The target is an ArnR1-like winged helix-turn-helix domain-containing protein from the TACK group: MRQSLRALCSWQAFLVAEGAKALGQSEKSYRSKLRIYFDILKAIELDGAAKPTHIMYKANLSYERLSKYLEELLASGLIQVLQNDEAKLYTLSTKGKKFVKEVEKAIRFVSAFGIEI

The starting binder is a 120-residue nanobody: EVQLAESGGGLVEPGGSLRLSCAASGRISPGSDLGWGRQAPGKQRELVATIKRNGTKLYVDSVKGRFTISRDNAKNTVYLQMNSLKPEDTAVYYCNAKFQDYDGEEHDSWGQGTQVTVSS

The two are predicted to dock like this:
Amino acid sequence: MRQSLRALCSWQAFLVAEGAKALGQSEKSYRSKLRIYFDILKAIELDGAAKPTHIMYKANLSYERLSKYLEELLASGLIQVLQNDEAKLYTLSTKGKKFVKEVEKAIRFVSAFGIEI
Amino acid sequence: EVQLAESGGGLVEPGGSLRLSCAASGRISPGSDLGWGRQAPGKQRELVATIKRNGTKLYVDSVKGRFTISRDNAKNTVYLQMNSLKPEDTAVYYCNAKFQDYDGEEHDSWGQGTQVTVSS
Repeated sequence: MRQSLRALCSWQAFLVAEGAKALGQSEKSYRSKLRIYFDILKAIELDGAAKPTHIMYKANLSYERLSKYLEELLASGLIQVLQNDEAKLYTLSTKGKKFVKEVEKAIRFVSAFGIEI
Repeated sequence: EVQLAESGGGLVEPGGSLRLSCAASGRISPGSDLGWGRQAPGKQRELVATIKRNGTKLYVDSVKGRFTISRDNAKNTVYLQMNSLKPEDTAVYYCNAKFQDYDGEEHDSWGQGTQVTVSS
């Protein structure tokens, strides 16, 4: 039916995601910046104090991309670094915990209308 | 529930030292991470140092090398040795315990706070 051709009719977007159409499910590399921040902060929340390698795994990010986002999150005051000579861990600040809760609410709210962030 | 009682705060000159103590009344299962946070005027409370159940000590960069956290499990007490104090260290210092309940949810418990003032 024309539904799969409708995906072909958004062919420029389809060509851009050529190795993969299927919007929303094609590749995680097309996440919004807000979603990436949220995924990082949730990964940190689940561990309480998270190693970079665990954040990479849970948020599906390369080391280079994660390092850039962590710098941004530190500058925004959403995370803190706890460290010694052998280890460096990230934890949520008070603002970071609030940020996660508010974004979770927003995600739930918009999902009720069929919208994904 | 865990109750936390801090002591040892006070007024010191820059470059001075203080030792904070925190007695915890009760044990939390599974194990607890213990720590210290501080809140300066107009700022959010932030973690400063933590000592994990396995003995690993971690610090924020601004106090690393100057502050030392330790614990005495027999006394159920955590300490913060603060050396080379700076005016920027002025804050209310809070003892912190992190534990998981039986459902696996992580909880924070904080003490009432003790004032540390570093004034020239």

Residues are numbered sequentially along each chain, not by an antibody scheme. The site on the target includes strands carrying Gln80 to Asn84 and Leu89, an acidic helical patch at Glu45 to Asp47 leading into the Gly48 and Ala49 loop, and a helix bearing Thr94, Lys95 and Lys97. The binder starts with CDR2 against the strands, CDR3 near the target's Lys97, and framework residues contributing on both sides.

Nothing here is measured in a lab: every structure and every effect is a computed prediction. Each step swaps one or more binder residues in the template, the best design so far.

We begin with p.Leu58Val in CDR2, which is predicted to underperform the template by a wide margin. Leu58 rests against the target's Leu82, Gln83, Asn84 and Leu89, whereas the valine variant has no reliable placement. A shorter side chain that branches near the backbone may fit this patch poorly. Leucine stays.

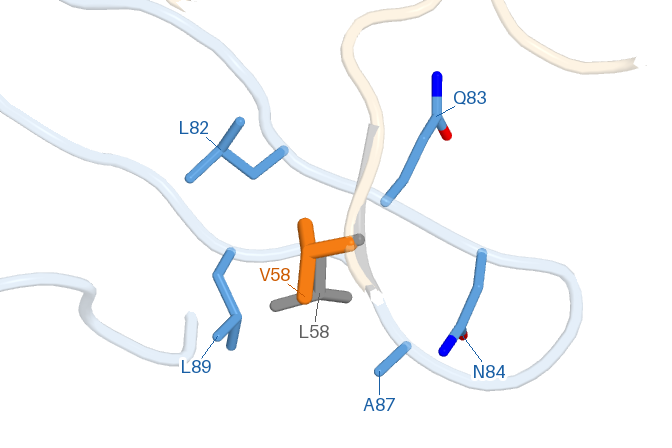
Binder p.Leu58Val, overlaid on the earlier pose near target Leu82, Gln83, Asn84 and Leu89, with the old side chain gray, the new one orange and target residues blue. These views use one predicted model apiece and draw its polar contacts as dashes; a bond that most other predictions lack is treated as absent in the text.

With p.Lys98Trp in CDR3, predicted binding moves upward. Lys98 sits close to the target's Lys97, positive against positive. Tryptophan removes that pairing and lays its ring on the target's Leu46, Asp47 and Gly48, and both changes plausibly help. This becomes the template, although it also brings binder Glu106 near the target's like-charged Glu45.

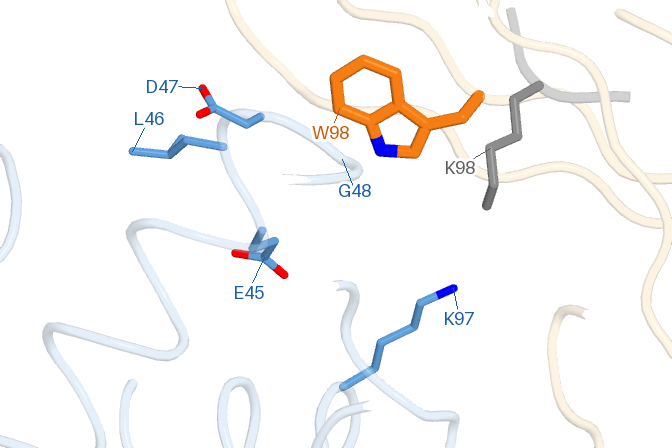
Binder p.Lys98Trp with target Leu46, Asp47, Gly48 and Lys97.

Against that template, p.Thr56Lys in CDR2 is expected to bind far worse. Thr56 only grazes the target's Asn84, yet the lysine variant finds no dependable pose. So light a contact does not explain the drop, and the swap is discarded.

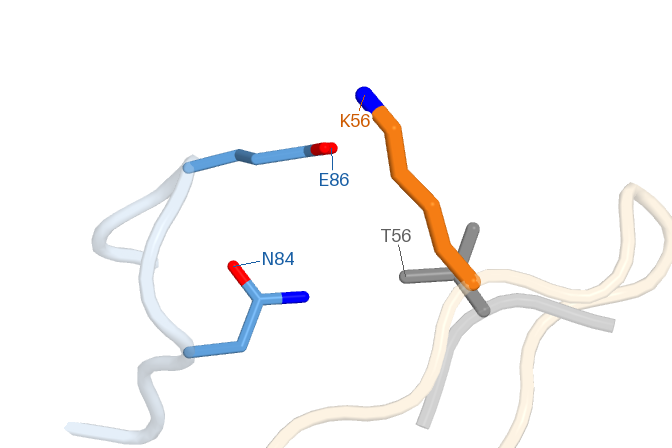
Binder p.Thr56Lys beside target Asn84 and Glu86.

Next comes p.Trp98Phe, modelled as binding more weakly than the template. Phenylalanine still covers the target's Asp47 and Gly48 but misses Leu46. Tryptophan's larger ring probably suits this surface better, and it is retained.

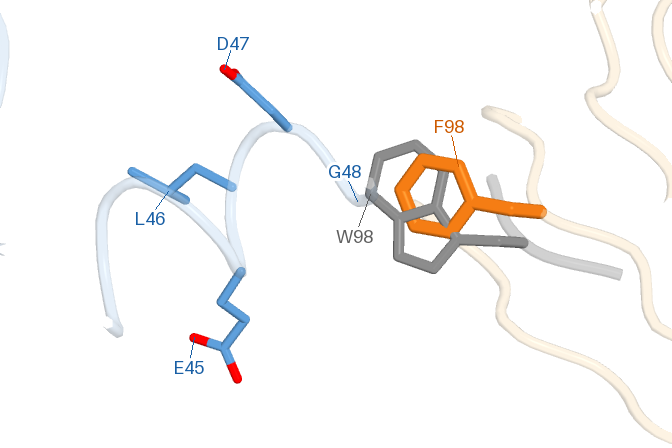
Binder p.Trp98Phe against target Leu46, Asp47 and Gly48.

Combining p.Leu58Ser, p.Tyr59Phe, p.Trp98Tyr and p.Asp108Leu sharply decreases computed binding. The swaps shrink two packing side chains, alter a residue that pairs backbones with the target's Gln83, and remove the charge that bridges to its Lys97. No trustworthy pose emerges, the blame cannot be divided, and none is kept.

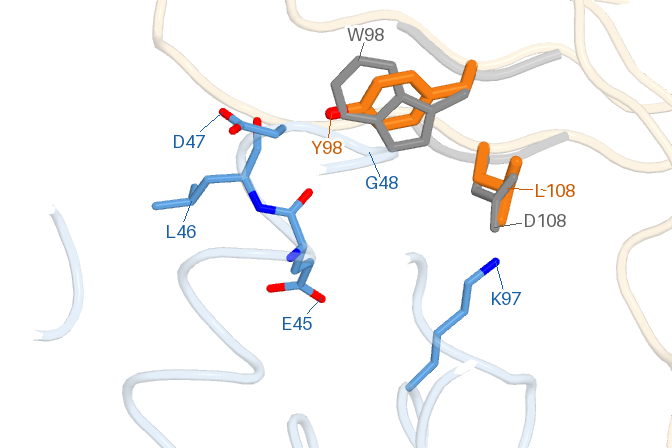
Binder p.Trp98Tyr and p.Asp108Leu, overlaid on the earlier pose near target Leu46, Asp47, Gly48 and Lys97.

In CDR3, p.Glu106Tyr appears to improve predicted binding. Glu106 touches the target's Leu46 but puts a negative charge beside its Glu45. Tyrosine packs against Glu45 instead, and its backbone hydrogen-bonds to the target's Lys101. Relief of the repulsion is a likely reason, though other contacts rearrange too: binder Lys52 gains bonds to the target's backbone at Asp47 and Ala49, while binder Trp98 leaves Leu46. Tyr106 joins the template.

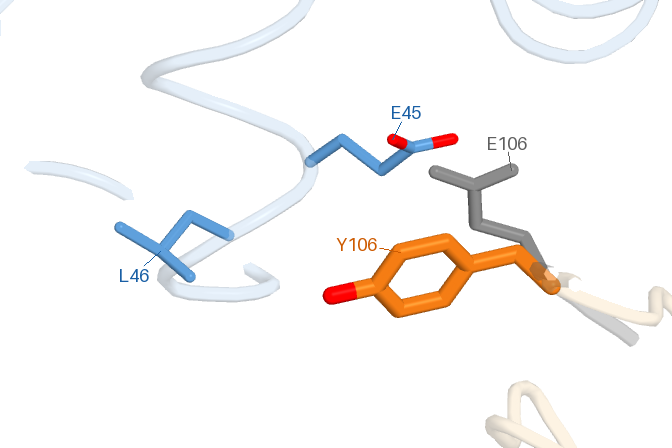
Binder p.Glu106Tyr near target Glu45 and Leu46, with the old binder overlaid on the new pose.

The set p.Thr50Trp, p.Leu58Tyr, p.Asn96Asp and p.Tyr106Phe is predicted to underperform the template. In CDR2, position 50 trades the target's Leu82 for Ala49, and Tyr58 adds Ala87 to leucine's contacts. In CDR3, Asp96 loses a faint touch on the target's Lys97, while Phe106 gives up Glu45 and Lys101 and merely brushes Leu46. No single cause can be isolated, and the template stands.

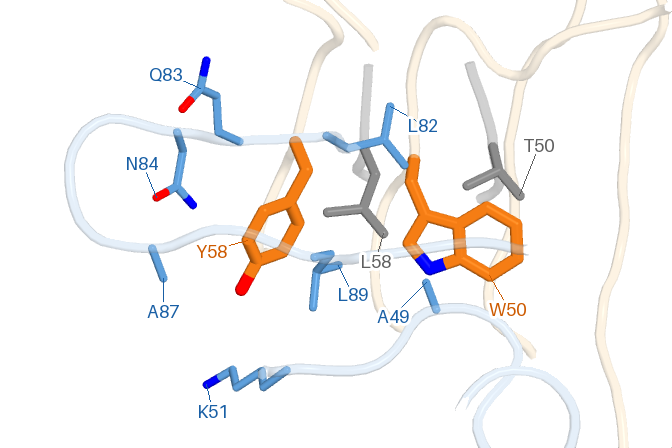
Binder p.Leu58Tyr and p.Thr50Trp with target Ala49, Leu82, Asn84, Ala87 and Leu89.

For p.Asp33Leu in CDR1, the computed direction is upward. Aspartate hardly reaches the target's Gly48, whereas leucine packs against it. Glycine leaves backbone exposed, and next to the target's acidic Asp47 a nonpolar cover probably fits better than another negative charge. Leu33 is carried forward.

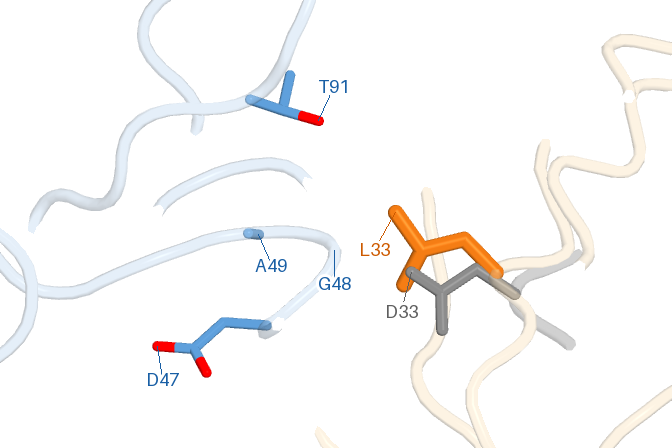
Binder p.Asp33Leu beside target Asp47, Gly48 and Ala49.

Back in CDR2, p.Leu58Pro is expected to bind worse than the template. Proline keeps the target's Leu82, Gln83 and Leu89 but loses Asn84, and neighboring binder Lys57 loses its backbone hydrogen bond to Asn84 too. The rigid ring may distort the local backbone. The swap is dropped.

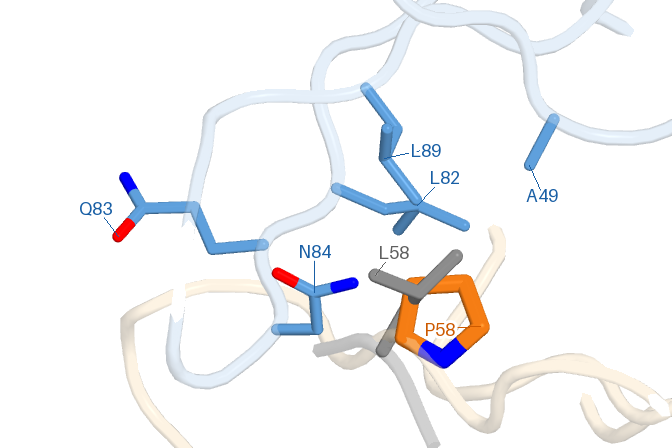
Binder p.Leu58Pro with target Leu82, Gln83, Asn84 and Leu89.

With p.Asp108Glu in CDR3, the binder is modelled as binding about as strongly as the template. Both acids pack on the target's Lys97 and form a salt bridge with it. The longer glutamate adds a hydrogen bond to the target's Thr94 without evident benefit, so aspartate remains.

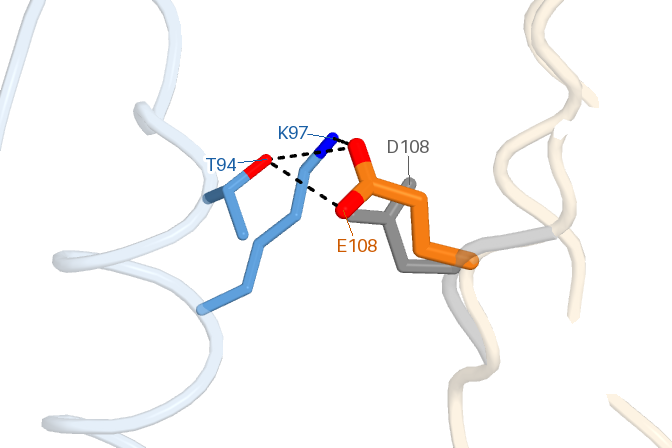
Binder p.Asp108Glu with target Thr94 and Lys97.

The swap p.Leu58Phe leaves predicted binding essentially unaffected. The ring preserves all of leucine's contacts and adds the target's Ala87, but binder Thr50 comes off the target's Leu82 and binder Lys52 loses its bond to Ala49. Gains and losses may cancel, and the template is unchanged.

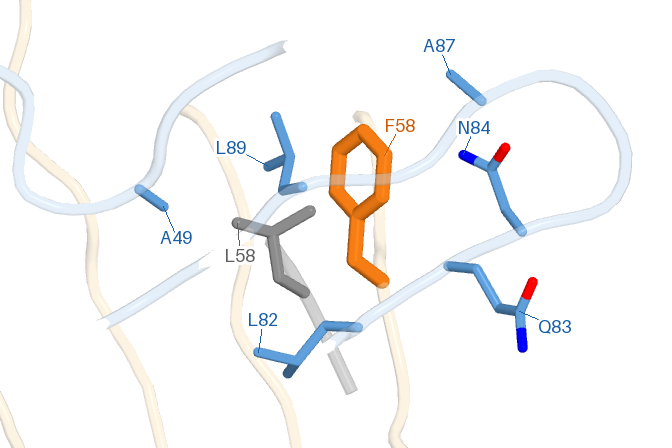
Binder p.Leu58Phe among target Leu82, Gln83, Asn84, Ala87 and Leu89.

Together, p.Leu58Phe, p.Gln100Arg, p.Asp103Pro and p.Glu105Ser appear to improve computed binding. The pose shifts, with Phe58 again extending to the target's Ala87. In CDR3, Gln100 has no stable partner, but Arg100 forms a salt bridge with the target's Asp47 and a hydrogen bond to its Leu46 backbone, despite lying near the target's positive Lys58. Position 103 has no lasting contact either way, and Ser105 gives up a salt bridge to the target's Lys101.

Since Phe58 alone is neutral, the CDR3 swaps probably matter. Arginine on an acidic patch is an appealing explanation, but it is never tested alone. All four enter the template.

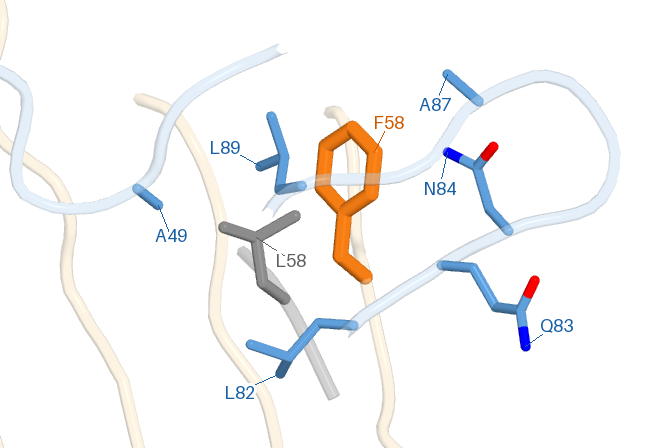
Binder p.Leu58Phe, from the combined swaps, with target Leu82, Gln83, Asn84, Ala87 and Leu89.

In CDR2, p.Lys52Leu is predicted to perform like the template. In this pose Lys52 only skims the target's Leu89, and leucine makes no consistent contact, so little seems to be at stake. Lysine stays.

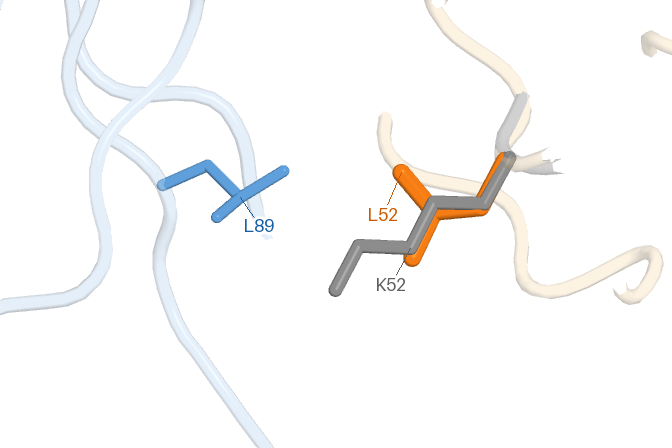
Binder p.Lys52Leu near target Leu89.

For p.Thr56Ser, p.Lys57Asn, p.Tyr59Ala and p.Tyr106Phe together, predicted binding heads steeply downward. The three CDR2 swaps alter the segment that grazes the target's Asn84 and bonds through its backbone to Asn84 and Gln83. Tyr106 now packs on the target's Glu45 and Leu46 and hydrogen-bonds to Glu45, which phenylalanine's ring cannot do. With no credible pose to separate these effects, the set is discarded.

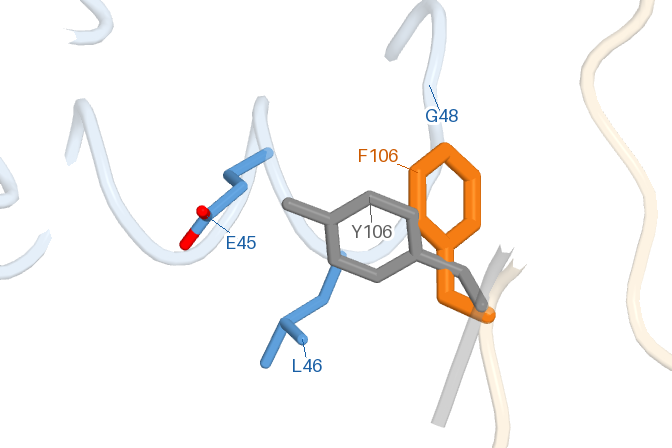
Binder p.Tyr106Phe, overlaid on the earlier pose near target Glu45, Leu46 and Gly48.

Tried on the current template, p.Asp108Glu is expected to bind about equally well. Either acid bridges to the target's Lys97, suggesting that the exact length matters little. Asp108 is retained.

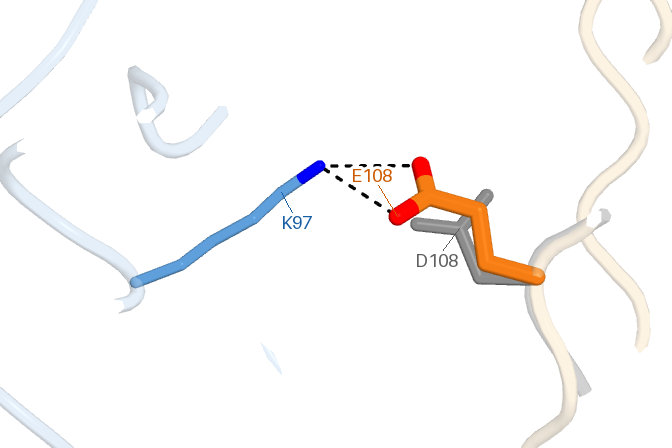
Binder p.Asp108Glu facing target Lys97.

In CDR3, p.Gly104Tyr appears to have no real effect on modelled binding. Glycine just brushes the target's Leu46, and tyrosine finds no steady partner, so its bulk adds no packing. Glycine stays.

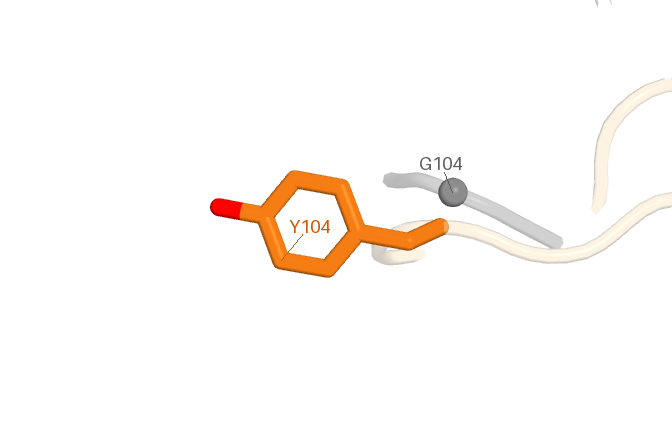
Binder p.Gly104Tyr, with no target residue close enough to be drawn.

The best design overall carries p.Asp33Leu, p.Leu58Phe, p.Lys98Trp, p.Gln100Arg, p.Asp103Pro, p.Glu105Ser and p.Glu106Tyr. It is predicted to bind far better than the start, with a confidently modelled interface.

Its sequence is: EVQLAESGGGLVEPGGSLRLSCAASGRISPGSLLGWGRQAPGKQRELVATIKRNGTKFYVDSVKGRFTISRDNAKNTVYLQMNSLKPEDTAVYYCNAWFRDYPGSYHDSWGQGTQVTVSS

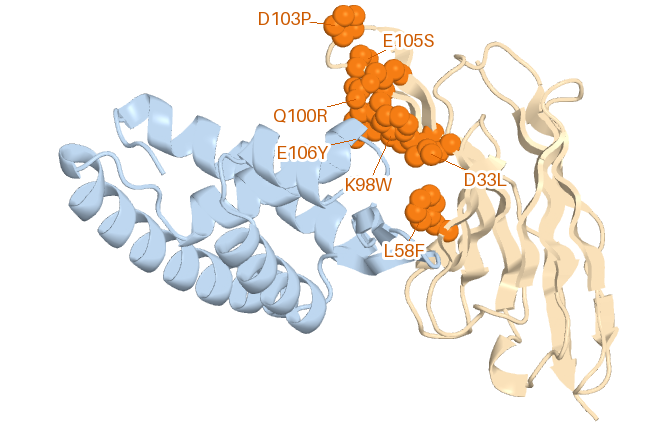
The final complex, with the target pale blue, the binder pale orange and side chains that differ from the start as orange spheres.

Along the target's strands, the predictions favor leucine or phenylalanine at binder position 58, flanked by Lys57 and Tyr59 making backbone hydrogen bonds to the target's Asn84 and Gln83. The framework supports this, with Leu47 and Val60 on the target's Leu82, Asp61 bonded to its Gln83, and Gln44 and Arg45 holding its Thr94 and Lys95.

Across the target's Glu45 to Ala49, they favor broad packing side chains: tryptophan at binder position 98, tyrosine at 106 and leucine at 33. Binder Arg100 complements the target's Asp47, though its individual value is unproven, and either acid at binder position 108 suits the target's Lys97.

They argue against valine or proline at binder position 58, lysine at 56, and shrinking Trp98 to phenylalanine. Charges that repeat a nearby target charge are also best avoided at three binder positions: lysine at 98, glutamate at 106 and aspartate at 33.